The target is an NlpC/P60 domain-containing protein from Priestia koreensis.

Target sequence: MSTETLKNLGSPVPVSDMQPGDLVFFDTYKKDGHVGIYAGNGKFLECQGKTGVYIADMSKGYFQRKFNGRVRRI

Starting nanobody, numbered sequentially along the chain: EVQLVESGGGLVQAGGSLGLSCSASGLNFRYNVLGWYRQAPGKQREFVARIEYDGSTNYADTVKGRFTISRDNAKNTVYLQMNSLKPEDTAVYYCSSRFGRDLHYWGQGTLVTVSS

Computed backbone of the complex, before any changes:
Amino acid sequence: MSTETLKNLGSPVPVSDMQPGDLVFFDTYKKDGHVGIYAGNGKFLECQGKTGVYIADMSKGYFQRKFNGRVRRI
Amino acid sequence: EVQLVESGGGLVQAGGSLGLSCSASGLNFRYNVLGWYRQAPGKQREFVARIEYDGSTNYADTVKGRFTISRDNAKNTVYLQMNSLKPEDTAVYYCSSRFGRDLHYWGQGTLVTVSS
Repeated sequence: MSTETLKNLGSPVPVSDMQPGDLVFFDTYKKDGHVGIYAGNGKFLECQGKTGVYIADMSKGYFQRKFNGRVRRI
Repeated sequence: EVQLVESGGGLVQAGGSLGLSCSASGLNFRYNVLGWYRQAPGKQREFVARIEYDGSTNYADTVKGRFTISRDNAKNTVYLQMNSLKPEDTAVYYCSSRFGRDLHYWGQGTLVTVSS
């Protein structure tokens, strides 16, 4: 499933109201090129190809810089 | 490690002005809700001012028209300009940063004393 389909799923959510379970979007190689599920405490779940689901940090470092403020609630 | 450090507190006479600032290390304010709270001796911490990512602001009724919150994301800093100060504004002032609904950071506080 492409990030283009996911970026319009559900309802838009302000970052200030973001909670676990919300979709979070990042500008990697392209705008909205990476998506994950917010897991609380600045963490989110992502898939990396066939290797599985990983927990990453969006409150600092690489993903903080790439986070674009788009949040969707299903 | 995340640290928020307030500065600018001090003693000021009633009717005077004082500017507070709060700088962050270990995080970037870009998408955070920033705020100022205060706590007078023997009282609970109370809301003073809040500024959203988009720049929209909200103030406690007791400070509206006298205090101005602002942010400079490039300097990773939030400010509180306090004008027309009153003795009841005496308190320790804390800055805060909130990411989403659930990740909160607080500074250690800076004392503001307003003498009559």

The structures and binding effects described here, however believable, are computed rather than measured.

## Design 1: position 31

Problem: With the starting nanobody as the reference, what verdict would you give Tyr31→Thr in CDR1?

Solution: Neutral; predicted binding is flat. Tyrosine lies against the target's Val15, Phe67, Asn68 and Gly69 and hydrogen-bonds to the Asn68 backbone. The smaller threonine keeps only Phe67 but hydrogen-bonds to the target's Gln64. New bonds from the binder's Arg30 and Glu52 may also compensate. The reference stays.

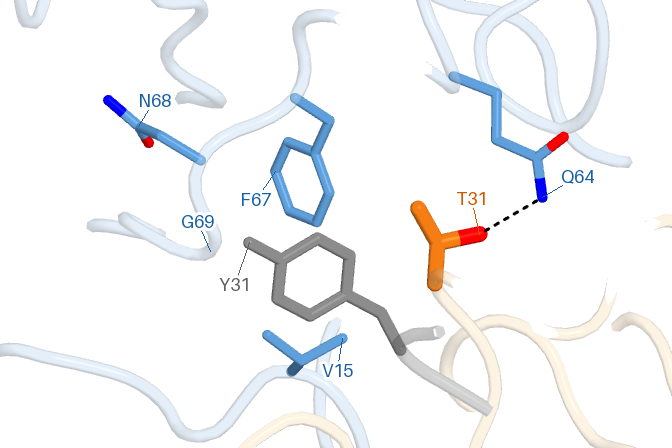
Tyr31→Thr near the target's Val15, Gln64 and Phe67, with the old side chain gray, the new one orange and target residues blue. Only one of the repeated predictions is pictured each time, with dashes for its possible hydrogen bonds; some don't hold up in repeat predictions, and the text doesn't count them.

## Design 2: position 99

Problem: Any binding penalty from Phe99→Leu in CDR3?

Solution: None is predicted, and no bonus either. Phenylalanine touches the target's Val15, Met18, Gly42, Met58 and Phe67, while leucine meets Met18 and Ser59. A smaller hydrophobic group apparently suffices on this greasy patch. The reference keeps phenylalanine.

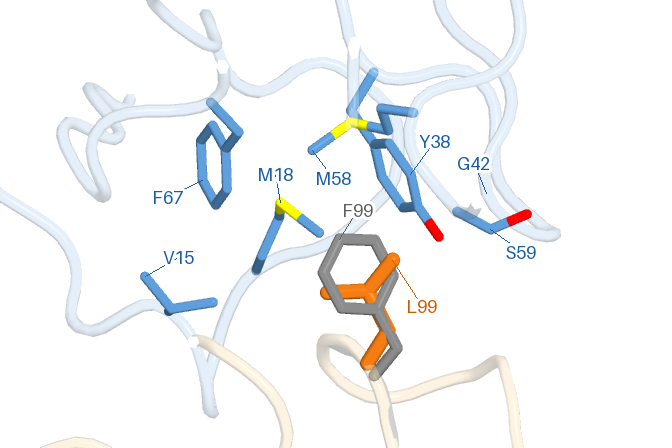
Phe99→Leu with the target's Met18, Met58, Ser59 and Phe67.

## Design 3: positions 98 and 100

Problem: Arg98→Trp with Gly100→Asn, both in CDR3: keep or toss?

Solution: Toss; predicted binding worsens sharply. In the reference, Arg98 hydrogen-bonds to the backbone of the target's Ser16, and Gly100 grazes Val15, Ser16 and Met18. The new design cannot be placed reliably on the target, so contacts cannot show which substitution is responsible.

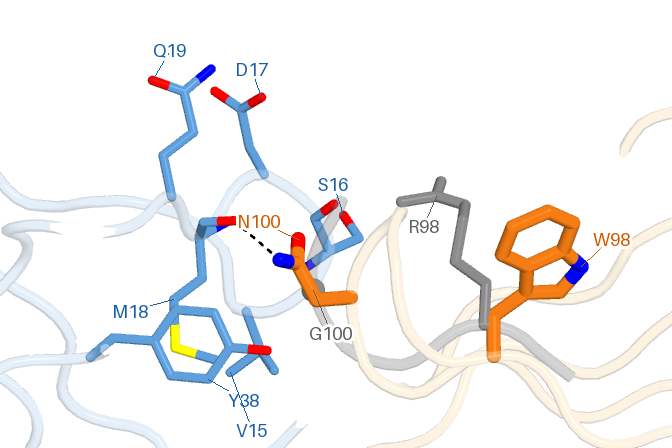
Arg98→Trp and Gly100→Asn near the target's Ser16, Met18 and Tyr38.

## Design 4: positions 31 and 101

Problem: Explain briefly how Tyr31→Ile with CDR3's Arg101→Phe changes binding.

Solution: The pair severely erodes predicted binding and is dropped. Arg101 forms a salt bridge with the target's Asp17, which phenylalanine cannot do, and isoleucine lacks Tyr31's broad ring. Either loss could matter, but no dependable bound structure emerges.

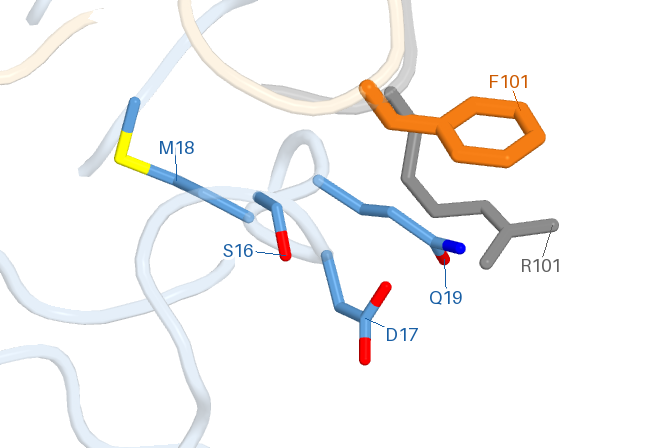
Arg101→Phe beside the target's Asp17, Met18 and Gln19.

## Design 5: positions 98 and 103

Problem: How would you describe the impact of Arg98→Tyr with Leu103→Gln, both in CDR3?

Solution: Negative, by prediction, so the reference stands. The substitutions replace the arginine that bonds to the target's Ser16 and the leucine resting on its Asn41. The binding position becomes uncertain, leaving the cause unresolved.

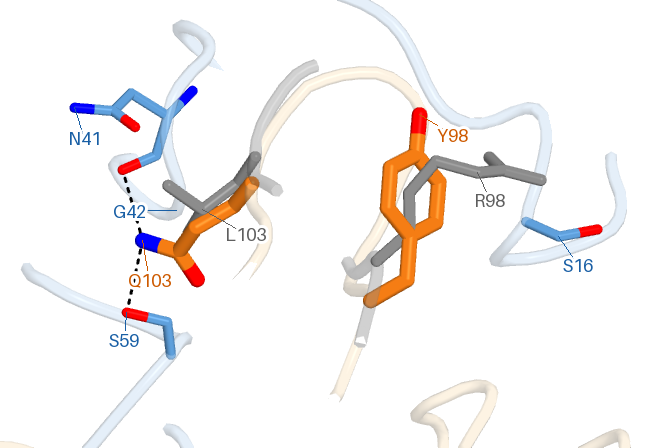
Arg98→Tyr and Leu103→Gln with the target's Ser16 and Asn41.

## Design 6: position 100

Problem: Is binding worse or better with Gly100→Leu?

Solution: Much worse, as predicted, and glycine stays. No convincing complex results. Glycine already skims the target's Val15, Ser16 and Met18 without a side chain, so leucine probably needs more room than there is.

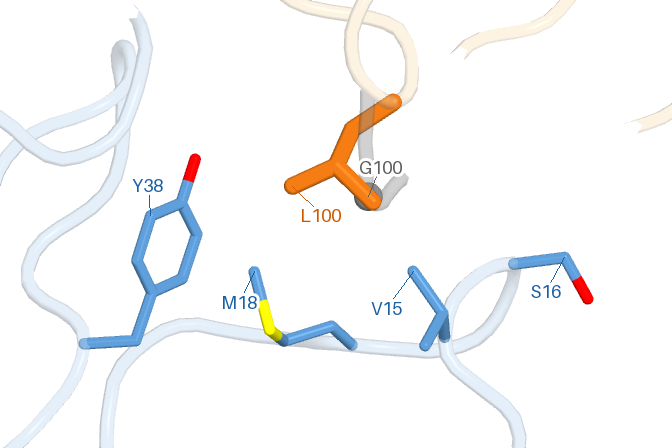
Gly100→Leu beside the target's Val15, Ser16, Met18 and Tyr38.

## Design 7: position 101

Problem: What verdict would you give Arg101→Glu?

Solution: Unfavourable; predicted binding goes down. The backbone hydrogen bond to the target's Met18 survives, but the salt bridge with Asp17 gives way to two neighbouring negative charges. That switch from attraction to repulsion likely explains the drop. The reference keeps arginine.

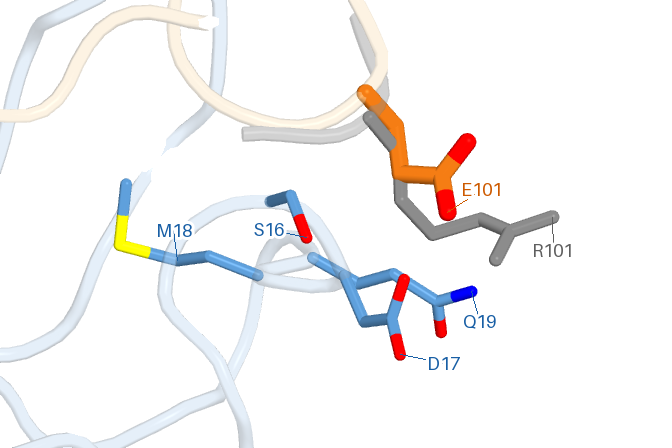
Arg101→Glu beside the target's Asp17 and Met18.

## Design 8: positions 31 and 105

Problem: Any binding penalty from Tyr31→Trp with CDR3's Tyr105→His?

Solution: None; the prediction is a bonus, and this design becomes the reference. Tryptophan loses the hydrogen bond to the target's Asn68 but still covers Val15, Phe67, Asn68 and Gly69, while the binder's Tyr53 gains contact with the target's Ser16. Neither residue at 105 holds a steady contact. The larger ring is a plausible cause, though the two substitutions are not tested separately.

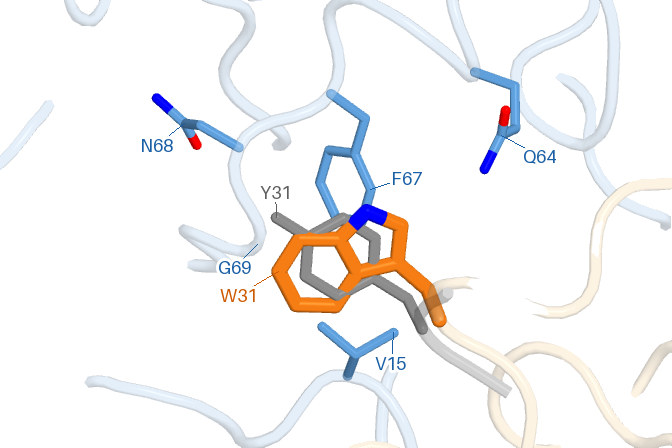
Tyr31→Trp with the target's Val15, Phe67, Asn68 and Gly69.

## Design 9: positions 26 and 100

Problem: Gly26→Met in CDR1 with Gly100→Asn: keep or toss?

Solution: Toss; predicted binding worsens greatly. Position 26 only brushes the target's Lys60, before and after. Asn100 gains a hydrogen bond to the target's Tyr38, but the binder's Tyr53 loses Ser16, Phe99 loses Gly42, and Arg101 loses its backbone bond to Met18. Asparagine may be displacing the loop, although methionine could contribute.

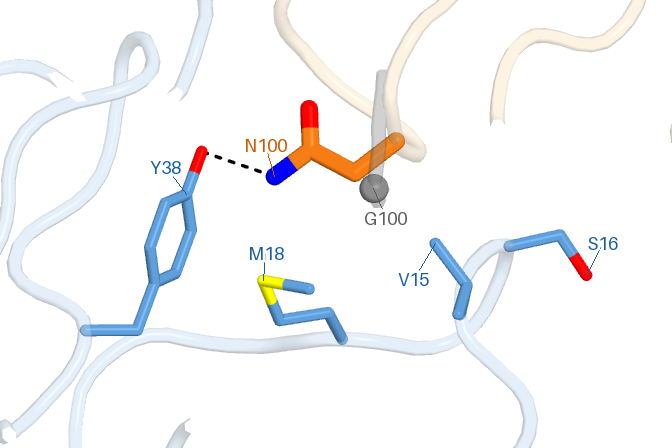
Gly100→Asn near the target's Met18 and Tyr38.

## Design 10: positions 30 and 33

Problem: Explain briefly how Arg30→Asp with Val33→His, both in CDR1, changes binding.

Solution: The pair erodes predicted binding, so the reference stays. Position 30 loses a faint contact with the target's Gln64, while histidine sits more firmly against its Ser16 than valine does. These small shifts do not explain the decline.

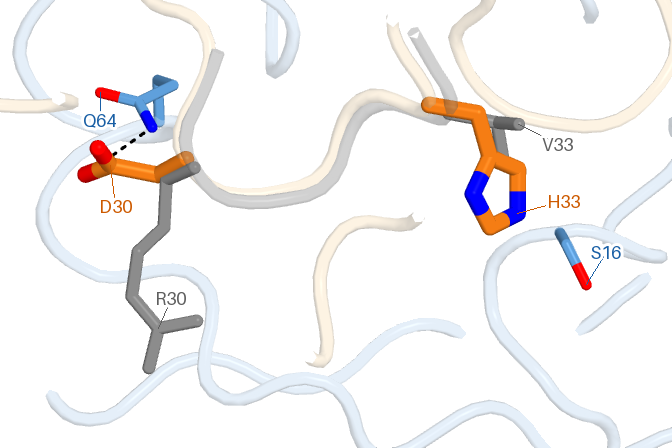
Arg30→Asp and Val33→His with the target's Ser16 and Gln64.

## Design 11: position 100

Problem: How would you describe the impact of Gly100→Ala?

Solution: Positive, by prediction, making this the new reference. Where glycine hardly meets the surface, alanine nestles against the target's Met18 and Tyr38. One methyl group seems to fill a space too tight for leucine or asparagine, and may also steady the loop.

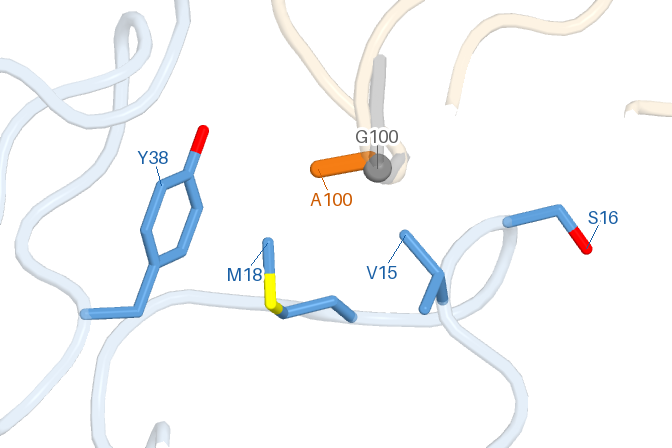
Gly100→Ala beside the target's Met18 and Tyr38.

## Design 12: position 102

Problem: Is binding worse or better with Asp102→His in CDR3?

Solution: Worse, as computed, so aspartate stays. It hydrogen-bonds to the target's Tyr38 and the Asn41 backbone, and lies against Tyr38 and Gly40. Histidine keeps none of these contacts steadily, suggesting that a ring cannot stand in for the compact carboxylate.

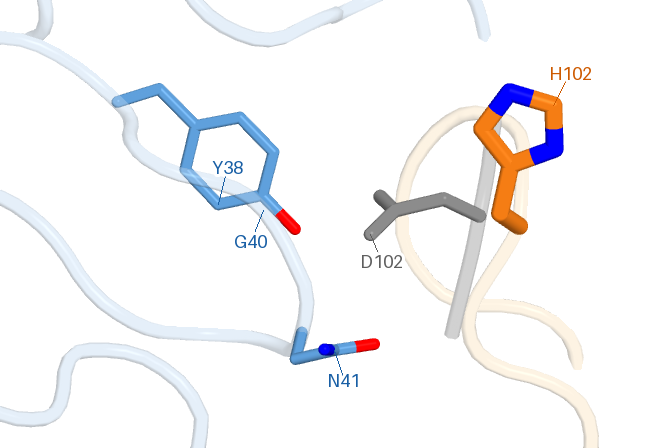
Asp102→His near the target's Tyr38, Gly40 and Asn41.

## Design 13: position 102

Problem: What verdict would you give Asp102→Ala?

Solution: Strongly unfavourable; predicted binding falls steeply, and the reference stands. Alanine makes neither hydrogen bond and scarcely reaches the target's Asn41. Since small and large replacements both lose, aspartate's polar bonds probably matter more than size alone.

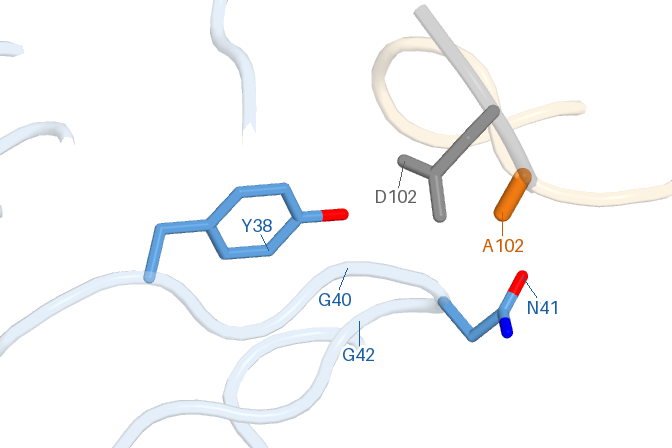
Asp102→Ala near the target's Tyr38, Gly40 and Asn41.

## Design 14: positions 99 and 102

Problem: Any binding penalty from Phe99→Tyr with Asp102→Asn?

Solution: Yes, a large predicted penalty, and both are discarded. Tyr99 retains the target's Met18, Tyr38 and Gly42 but loses Met58. Asn102 has no lasting contact despite resembling aspartate in shape, and a new bond from the binder's Asn28 to the target's Gln64 does not compensate. The charge at 102 may matter, but tyrosine's added hydroxyl could share the blame.

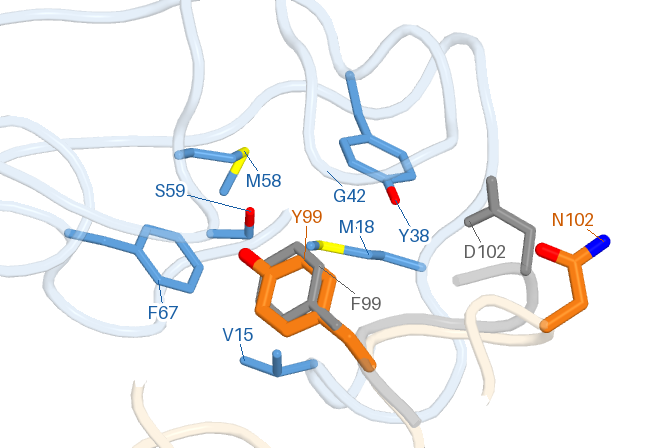
Phe99→Tyr and Asp102→Asn with the target's Met18, Tyr38, Gly42 and Met58.

## Design 15: position 100

Problem: Ala100→Ile: keep or toss?

Solution: Toss; predicted binding worsens markedly. Isoleucine keeps the target's Met18 and trades Tyr38 for Val15. Despite some new contacts elsewhere, the binder's Arg98 loses its bond to Ser16 and Arg101 its salt bridge with Asp17. The branched side chain appears to push its neighbours out of position.

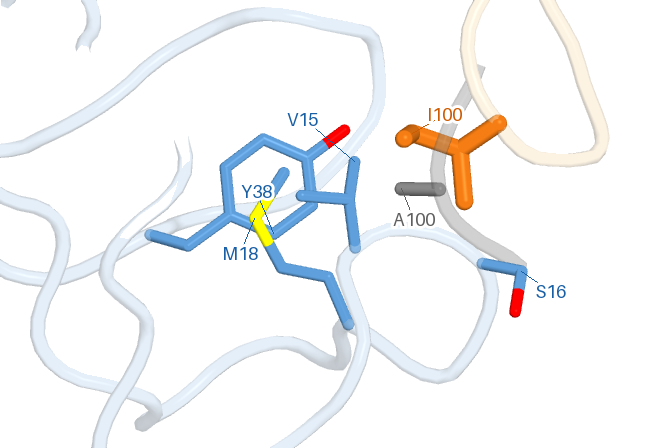
Ala100→Ile among the target's Val15, Ser16, Met18 and Tyr38.

## Design 16: positions 53 and 103

Problem: Explain briefly how Tyr53→Asn in CDR2 with Leu103→Tyr changes binding.

Solution: The pair greatly boosts predicted binding and becomes the reference. Position 53 gives up its contacts with the target's Val15 and Ser16, including a hydrogen bond. Tyr103 spans the target's Asn41, Gly42 and Ser59, where leucine meets only Asn41, and the binder's Asn28 gains hydrogen bonds to the target's Ser59 and Gln64. The wider ring may help, but neither substitution can be credited alone.

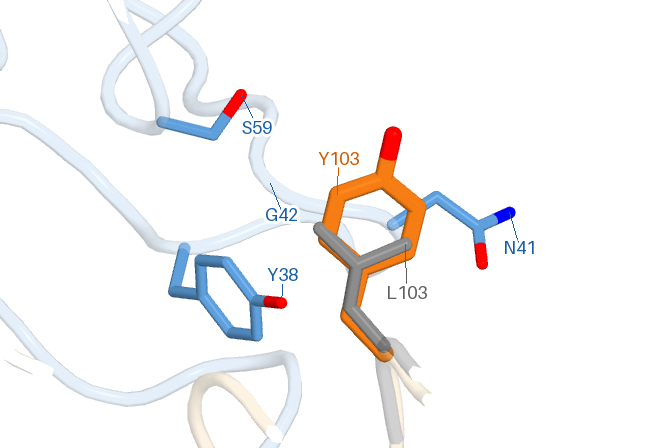
Leu103→Tyr with the target's Asn41, Gly42 and Ser59.

## What the target wants

Design 16 is the best overall, with a confidently modelled interface and far better predicted binding than the start. It carries Tyr31→Trp, Tyr53→Asn, Gly100→Ala, Leu103→Tyr and Tyr105→His.

Final sequence: EVQLVESGGGLVQAGGSLGLSCSASGLNFRWNVLGWYRQAPGKQREFVARIENDGSTNYADTVKGRFTISRDNAKNTVYLQMNSLKPEDTAVYYCSSRFARDYHHWGQGTLVTVSS

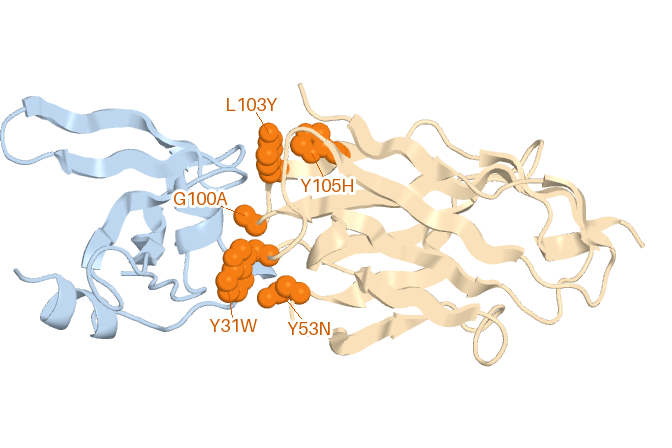
The final complex, with the target pale blue, the binder pale orange and side chains that differ from the start as orange spheres.

The predictions favour an interface carried mainly by binder positions 98 to 103. Position 99 suits a hydrophobic side chain against the target's Met18, either phenylalanine or leucine, and 100 suits the small alanine. Arginine at 101 pairs with the target's Asp17, and aspartate at 102 bonds to its Tyr38 and Asn41.

Evidence from paired substitutions is less direct, but favours keeping Arg98 by the target's Ser16, with tyrosine at 103 over Asn41, Gly42 and Ser59 and tryptophan at 31 over Val15 and Phe67. The predictions argue against side chains larger than alanine at 100, a negative charge at 101, and replacing Asp102.